# Editing a nanobody against a bacterial FMN reductase-like protein

The target was a bacterial NADPH-dependent FMN reductase-like domain-containing protein.

Target sequence: MQFLMFAASLQQNSVNKKLINLAAKLTKNAGHEADLADFNEFDLPLYNADIQNQGFPSNVTHFITRMQKAKGLIISSPEYNFSMPGTLKNLIDWVSRVSPMPWQKQNILLLSASPSLVGGNRGLWCTRIPLECCGALVYPDMFSLASANQAFADDGQLHDAQLQTRLTNTLNGFFSLVEKLST

Starting nanobody, numbered sequentially along the chain: QVQLQESGGGLVQAGDSLRLSCAASGRTDDIRFTGWFRQAPGKEREFVAGIYWNNGATHYADFVKGRFTISRDNVKNTVYLQMNSLKPEDTAVYYCAAVELVFNADDPSEYDYWGQGTQVTVSS

The two are predicted to dock like this:
């Protein structure tokens, strides 16, 4: 199965980019395909109905096309002010203006990495709300990586073997569910 | 080049059911969304129901909620419209339409491929 994977960060040295890169390796090791994207490929102006009335930005088309080729999405999102980044919310908003709702029945796994002790977990709970409101199937098990500045070895794996196993199990649980829903 | 062929239309009585089929042929690999439209005499073409090919997500016009069901057979490249509890106001020519990407499924101008149409007539 193919999964669209990205970190919801424009920053090049993001800990969420390190997390999604590791998740992409684990996805390939599990026998699945990773469509690993840079978030700047989905960069959009702030949602404005006046812009929409003149036509959808091309990056809305690019995102929807890649999402529809995939069996699910895996997103590693930073937490800003107990919530998702404004750029991720803006992507959700633009895509939601397409009728019928492209988010409907999309399988989504949420990951987060943060230097904080909570690892971005609060932001993921807030991110579920707009996605589920739009009809997405957000996987109940999420993964939050605390102290992420110190969590990655030079090879991109996690220092903590128990966290590495938990991430792997979370991914495999998601893959198993998506496979059953696709039959 | 994609070709769409509707079938299953006819004359029925109010309360009856019909199943319309839309068979796609040619370069169907890039079709992502298929919709049904209808056009009654003297009226504009209006959206009835649509389906995404990738996950089967559906969209229905308000006037058909609960009476019509759209489905797809991935093996046959065919989309079906099951119409139950038919009413005289459902009398129209029914068209299937397909496109690689839709932004507003209700807008006929967004669809690249159209069938010839099939007549549905519901007598009282």
């Amino acid at each position: 199965m193919q999964f669209l994977m990205f970190a919801a960060s424009l920053q090049q040295n993001s800990v969420n980019k390190k997390l999604i890169n590791l998740a992409a390796k684990l996805t390939k090791n599990a026998g699945h395909e990773a469509d690993l994207a840079d978030f700047n490929e989905f960069d959009l102006p702030l949602y404005n109905a006046d812009i929409q009335n003149q036509g959808f930005p091309s990056n809305v088309t690019h995102f929807i096309t890649r999402m529809q080729k995939a069996k699910g999405l895996i997103i590693s999102s930073p937490e800003y002010n107990f919530s998702m980044p404004g750029t991720l919310k803006n992507l959700i908003d633009w895509v939601s203006r397409v009728s019928p709702m492209p988010w409907q029945k999309q399988n989504i796994l949420l990951l987060s990495a943060s230097p904080s002790l909570v690892g971005g977990n609060r932001g993921l709970w807030c991110t579920r709300i707009p996605l589920e409101c739009c009809g997405a199937l957000v996987y109940p098990d999420m993964f939050s990586l605390a102290s992420a500045n110190q969590a990655f070895a030079d090879d991109g794996q996690l220092h903590d073997a128990q966290l590495q196993t938990r991430l792997t199990n979370t991914l495999n649980g998601f893959f198993s569910l998506v496979e059953k829903l696709s039959t | 080049q994609v070709q769409l062929q509707e079938s299953g239309g006819g004359l029925v009585q109010a309360g009856d059911s019909l199943r319309l089929s839309c068979a796609a042929s040619g370069r169907t690999d890039d079709i992502r969304f298929t919709g049904w439209f209808r056009q009654a005499p003297g009226k504009e073409r209006e959206f009835v129901a649509g389906i995404y090919w990738n996950n089967g997500a559906t969209h229905y016009a308000d006037f058909v909620k609960g009476r019509f069901t759209i489905s797809r057979d991935n093996v046959k490249n065919t989309v079906y419209l099951q119409m139950n509890s038919l009413k005289p106001e459902d009398t129209a020519v029914y068209y299937c339409a397909a496109v690689e990407l839709v932004f507003n499924a209700d807008d006929p101008s967004e669809y690249d491929y159209w069938g010839q149409g099939t007549q549905v007539t519901v007598s009282s």

All structures and binding outcomes described here were computed, and none was measured.

## 1. R32→H and F33→L

The R32→H, F33→L mutant showed reduced predicted binding, so the starting design remained the baseline. In CDR1, R32 had grazed the target's helical Q68 and K69, while F33 lay against the target's loop residue P100. The mutant could not be placed reliably. Aromatic rings stack well on proline, so losing F33 may have mattered, though the edits were not separated.

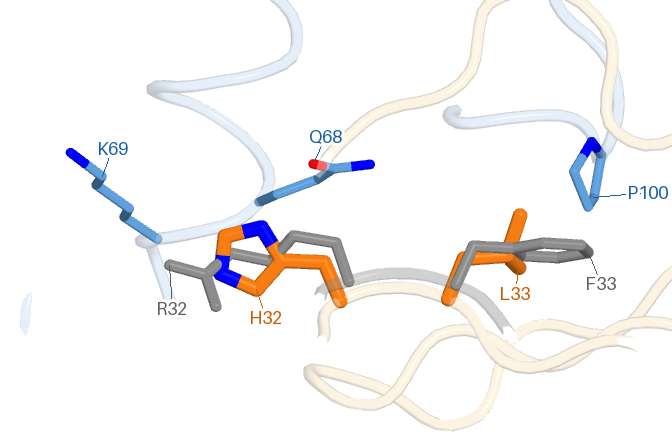
R32→H and F33→L are shown near target Q68, K69 and P100, with old side chains gray, new ones orange and target residues blue. The close-ups each come from a single predicted structure, whose polar contacts are dashed; the text goes by what most predictions agree on, which may be fewer bonds.

## 2. N54→E and N104→T

The N54→E, N104→T mutant was predicted to be affinity-lowering and was set aside. N54 in CDR2 had rested on target Q68, and N104 in CDR3 had only brushed target S99. No dependable complex emerged to show whether the added charge or the branched threonine was responsible.

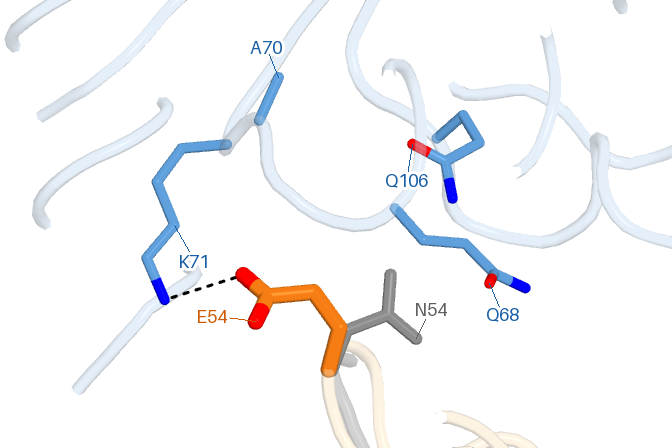
N54→E is shown with target Q68, A70, K71 and Q106.

## 3. A57→T

Judged against the baseline, the A57→T mutant's modelled hold on the target was looser. The small CDR2 alanine had sat against target Q104 and K105. Threonine adds a branch and a hydroxyl, which these surroundings may not have accommodated, but its position was uncertain. The edit was not kept.

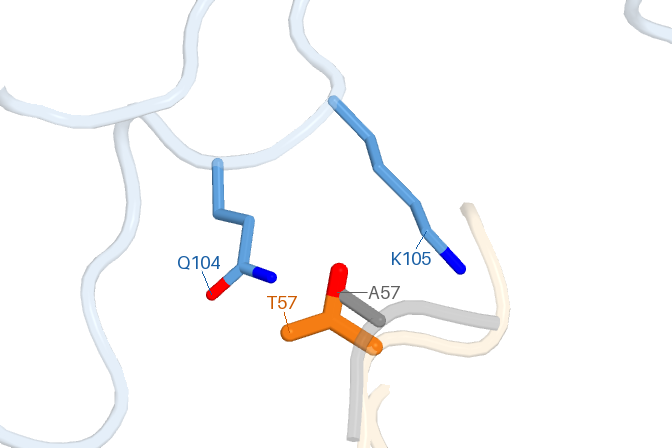
A57→T is shown beside target Q104 and K105.

## 4. R32→K

Following R32→K, the nanobody was predicted to bind more weakly, and arginine stayed. Lysine preserved the positive charge near target Q68 and K69, so charge alone evidently did not account for arginine's contribution. With no reliable placement of the mutant, the slight original contacts left the loss unexplained.

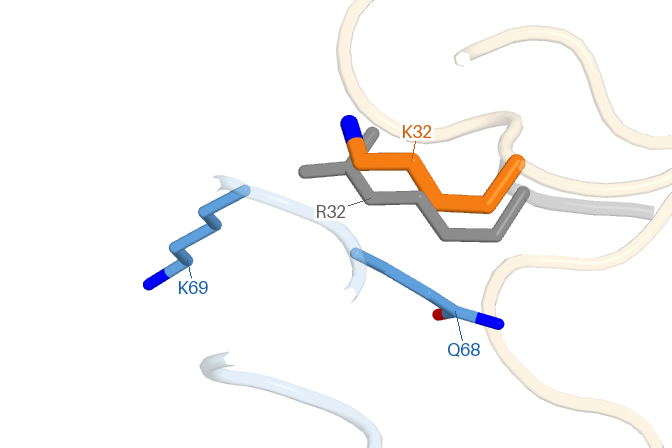
R32→K is shown beside target Q68 and K69.

## 5. Y52→D and V102→L

Evaluated together, Y52→D and V102→L gave weaker computed binding than the baseline and were discarded. Y52 in CDR2 had lain against target Q68 and P100 and hydrogen-bonded to the P100 backbone. V102 in CDR3 had only skimmed target V98, S99 and P100. The mutant's binding mode was unresolved. Aspartate lacks tyrosine's reach and ring, a plausible but unisolated cause.

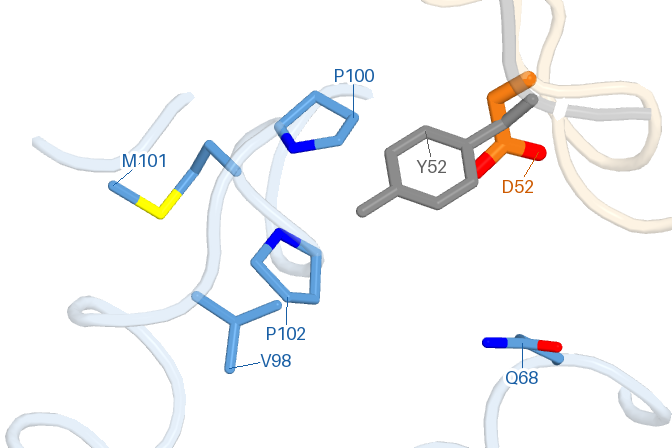
Y52→D is shown with target Q68, V98, P100, M101 and P102.

## 6. R32→P

The R32→P mutant showed reduced predicted binding and was dropped. No trustworthy arrangement replaced the one in which arginine grazed target Q68 and K69. Proline is short and restricts the backbone, so it may have reshaped CDR1 beside the binder's F33.

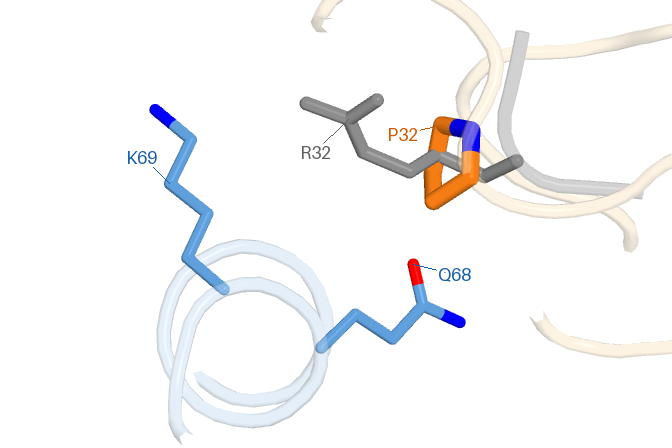
R32→P is shown near target Q68 and K69.

## 7. F33→G, N55→S and F103→L

The F33→G, N55→S, F103→L mutant was classed as affinity-lowering by prediction, leaving the baseline unchanged. F33 had covered target P100, and N55 in CDR2 had hydrogen-bonded to the backbone of target Q104. F103 in CDR3 had nestled against target F56, T61 and V98 while pairing backbones with target S99. Three contact sites changed at once and the complex was poorly defined, so no single edit could be blamed.

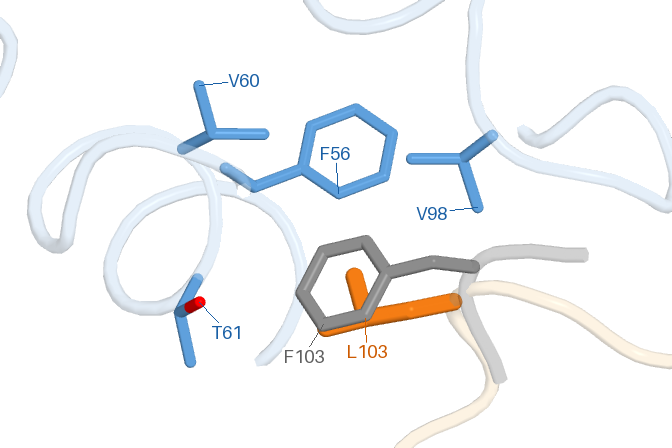
F103→L is shown with target F56, V60, T61 and V98.

## 8. L101→T and A105→F

With L101→T and A105→F, the modelled hold on the target was looser than the baseline's, and neither edit was retained. In CDR3, L101 had leaned on the target's helical T61 and I64, while A105 touched target P100 and shared a backbone hydrogen bond with target S99. The new contacts could not be established. Threonine may have offered too little nonpolar surface, or phenylalanine may have crowded the closely paired backbones.

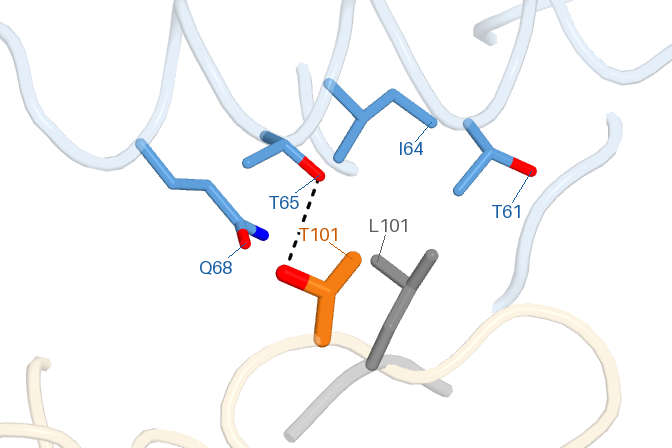
L101→T is shown with target T61, I64, T65 and Q68.

## 9. L101→I and F103→P

Following L101→I and F103→P, binding was predicted to weaken, and the baseline stood. The mutant had no well-defined placement. Isoleucine kept a nonpolar group for target T61 and I64 but moved its branch point. Proline has no backbone NH and may have disturbed the pairing of binder position 103 with target S99.

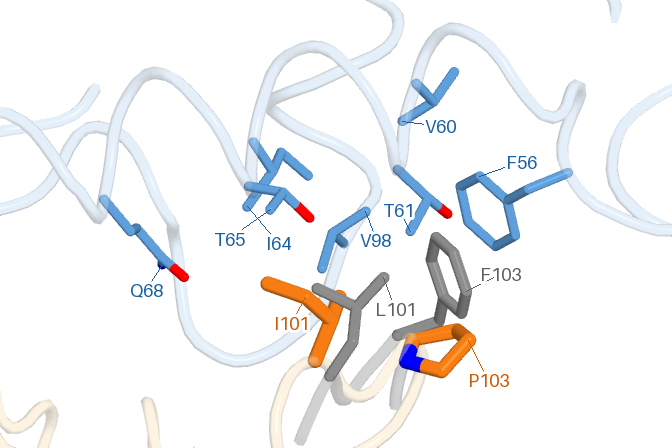
F103→P and L101→I are shown with target F56, T61, I64 and V98.

## 10. R32→Y, N55→T and E100→D

Evaluated together, R32→Y, N55→T and E100→D gave stronger computed binding, and this mutant became the baseline. Y32 settled against target Q68 and K69, which arginine had only grazed, probably because a flat ring can lie along such long side chains. T55 exchanged asparagine's hydrogen bond to the target Q104 backbone for packing against target K105 and Q106. In CDR3, E100 had made no lasting contact, whereas the backbone of D100 hydrogen-bonded to target Q68.

The binder's Y52 also lost its contact with target Q68 and gained one with target P102. The improvement could be credited only to the three edits as a set.

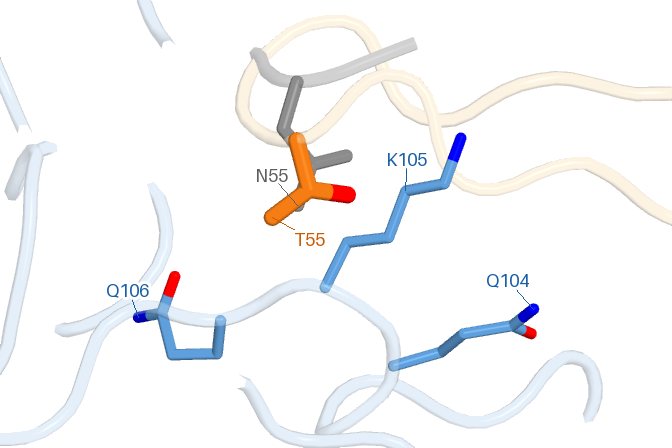
N55→T is shown beside target Q104, K105 and Q106.

## 11. N54→Y and A57→Y

The N54→Y, A57→Y mutant showed sharply reduced predicted binding and was rejected. N54 had rested on target Q68 and A57 on target Q104. No credible complex was obtained. Two large rings in place of compact side chains may have overfilled the space between CDR2 and the target.

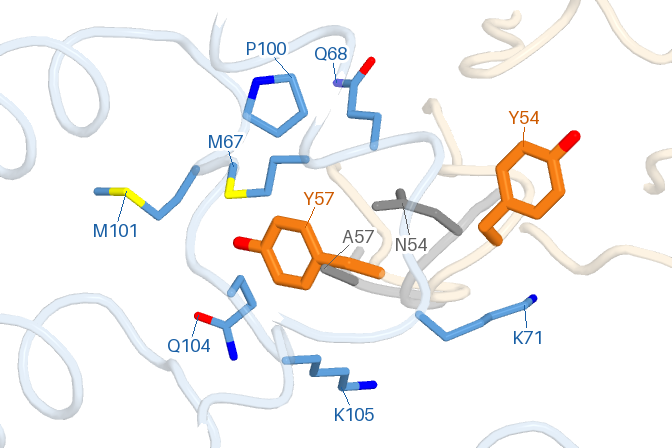
A57→Y and N54→Y are shown with target Q68, P100, Q104 and K105.

## 12. Y32→K and N104→T

The Y32→K, N104→T mutant was predicted to be strongly affinity-lowering and was not adopted. It lost the ring that lay on target Q68 and K69, altered a residue at the fringe of target S99, and could not be positioned with confidence. Lysine at binder position 32 had already fared poorly alone, but N104→T had also appeared in a weaker mutant, so both remained suspect.

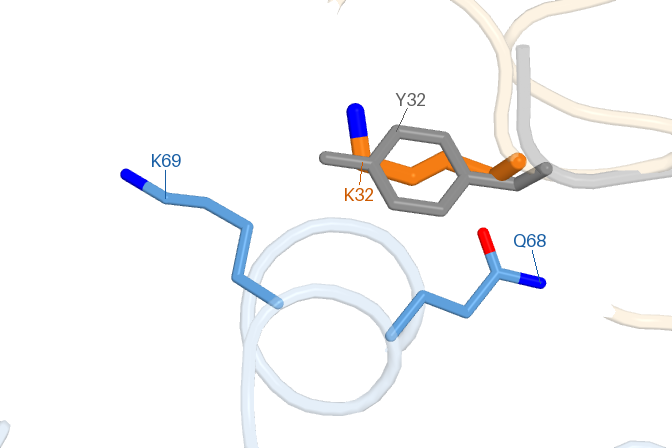
Y32→K is shown beside target Q68 and K69.

## 13. F103→Y

Judged against the baseline, the F103→Y mutant's modelled hold was neither appreciably firmer nor looser, so phenylalanine stayed. In this baseline, F103 lay against target F56 and V98. Tyrosine kept the F56 contact and the backbone bond to target S99, lost V98, and hydrogen-bonded to target T61. The polar gain apparently offset the nonpolar loss.

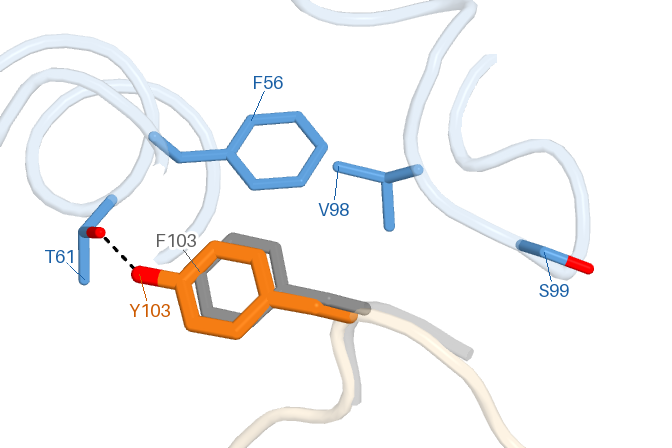
F103→Y is shown with target F56, T61, V98 and S99.

## 14. T58→A and F103→R

Following T58→A and F103→R, the nanobody was predicted to bind far more weakly, and both edits were dropped. T58 in CDR2 had scarcely reached target Q104, whereas F103 occupied the nonpolar patch formed by target F56 and V98. Placing a charge there was the likelier cause, although the edits came together and the mutant's geometry was uncertain.

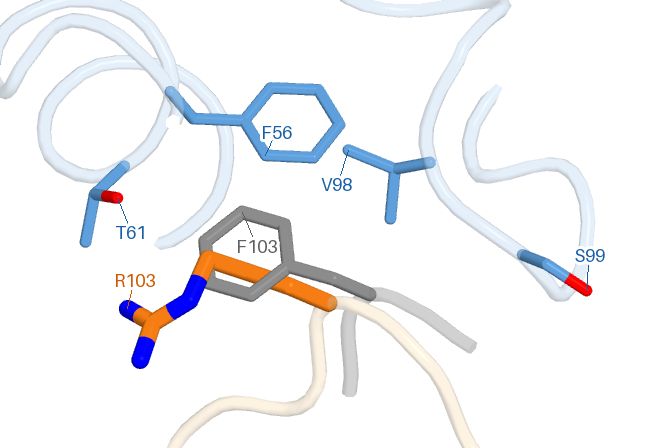
F103→R is shown with target F56, T61, V98 and S99.

## 15. F103→L

Evaluated alone, F103→L gave stronger computed binding and was carried into the baseline. Leucine retained the contacts with target F56 and V98 and the backbone bond to target S99, and it also touched target T61. A smaller, branched hydrocarbon seemingly fitted this patch better than a flat ring. The loss in mutant 7 therefore probably arose from the accompanying edits or the earlier background.

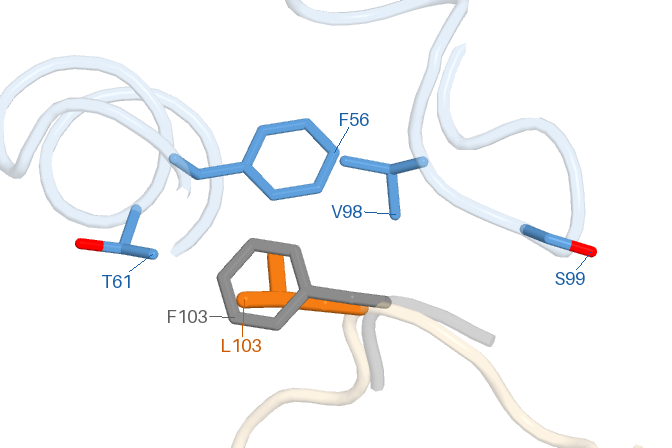
F103→L is shown with target F56, T61, V98 and S99.

## 16. A57→T and D112→K

The A57→T, D112→K mutant showed improved predicted binding and became the baseline. T57 kept alanine's packing on target Q104 and added a hydrogen bond to that residue's backbone, while the binder's T55 lost touch with target Q106. Neither D112 nor K112 in CDR3 made a persistent target contact.

A57→T alone had lowered predicted binding in the starting design. There, the binder's N55 already bonded to the target Q104 backbone, so replacing it may have opened that role to T57. An indirect effect of the charge reversal at position 112 could not be excluded.

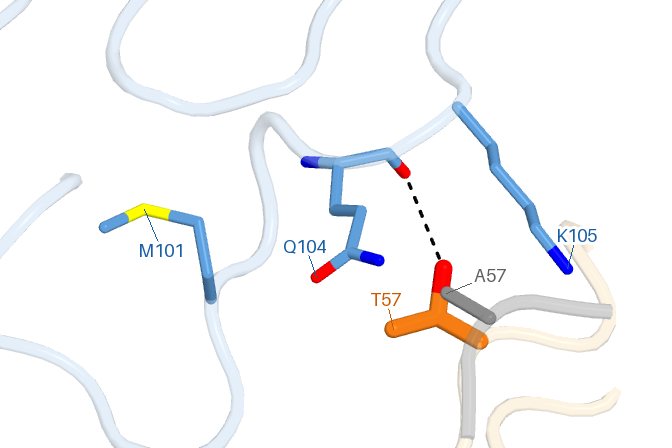
A57→T is shown with target M101, Q104 and K105.

## 17. F33→L, H59→S and L103→M

The F33→L, H59→S, L103→M mutant was predicted to be strongly affinity-lowering, and the baseline was retained. F33 and the CDR2 residue H59 had both pressed on target P100, while L103 lay against target F56 and V98. No convincing complex remained. Removing two rings from around the proline was a plausible cause, but methionine's part was not tested separately.

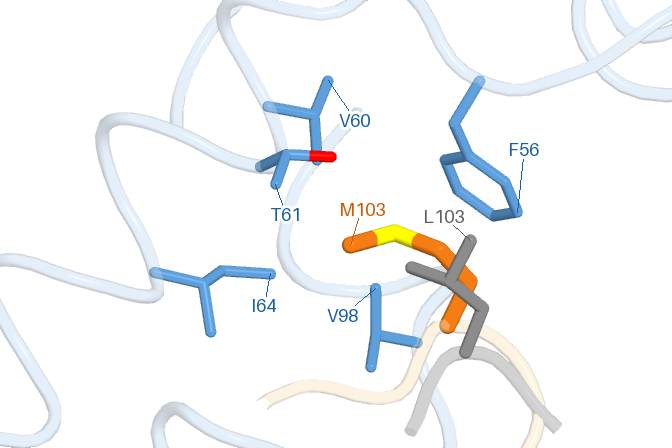
L103→M is shown with target F56, V60, T61, I64 and V98.

## The resulting design and the target's preferences

Mutant 16 was the best design, carrying R32→Y, N55→T, A57→T, E100→D, F103→L and D112→K. Its predicted binding was far better than that of the starting nanobody, and its modelled interface was of moderate confidence.

Final sequence: QVQLQESGGGLVQAGDSLRLSCAASGRTDDIYFTGWFRQAPGKEREFVAGIYWNTGTTHYADFVKGRFTISRDNVKNTVYLQMNSLKPEDTAVYYCAAVDLVLNADDPSEYKYWGQGTQVTVSS

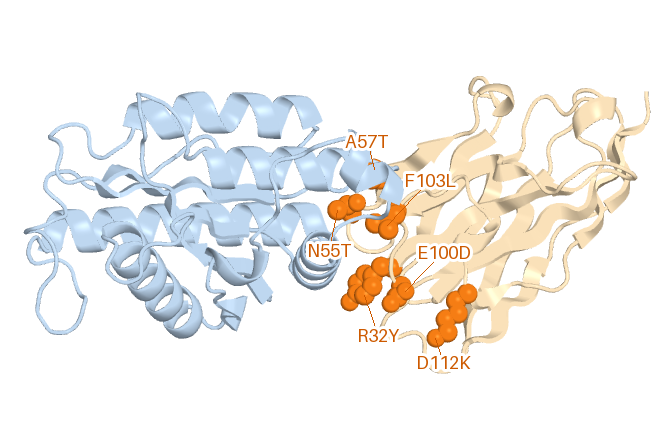
The final complex is shown with the target pale blue, the binder pale orange and the side chains that differ from the start as orange spheres.

The predictions favored rings around target P100, supplied by the binder's F33, Y52 and H59, with Y52 also bonding to the P100 backbone and touching target P102. They favored leucines in CDR3, with L101 on target T61 and I64 and L103 on target F56 and V98. Binder residues 103 and 105 paired backbones with target S99, and the latter remained a small alanine.

Target Q68 was met by the binder's Y32, N54 and D100 backbone. Target Q104 and K105 suited compact polar residues, the binder's T57 and T55, although T57 appeared in an improved design only after other edits.

The predictions disfavored lysine or proline at binder position 32. On evidence from combined edits only, they also argued against removing the rings around target P100, placing bulky aromatics at binder positions 54, 57 or 105, and putting a charge or a proline at binder position 103.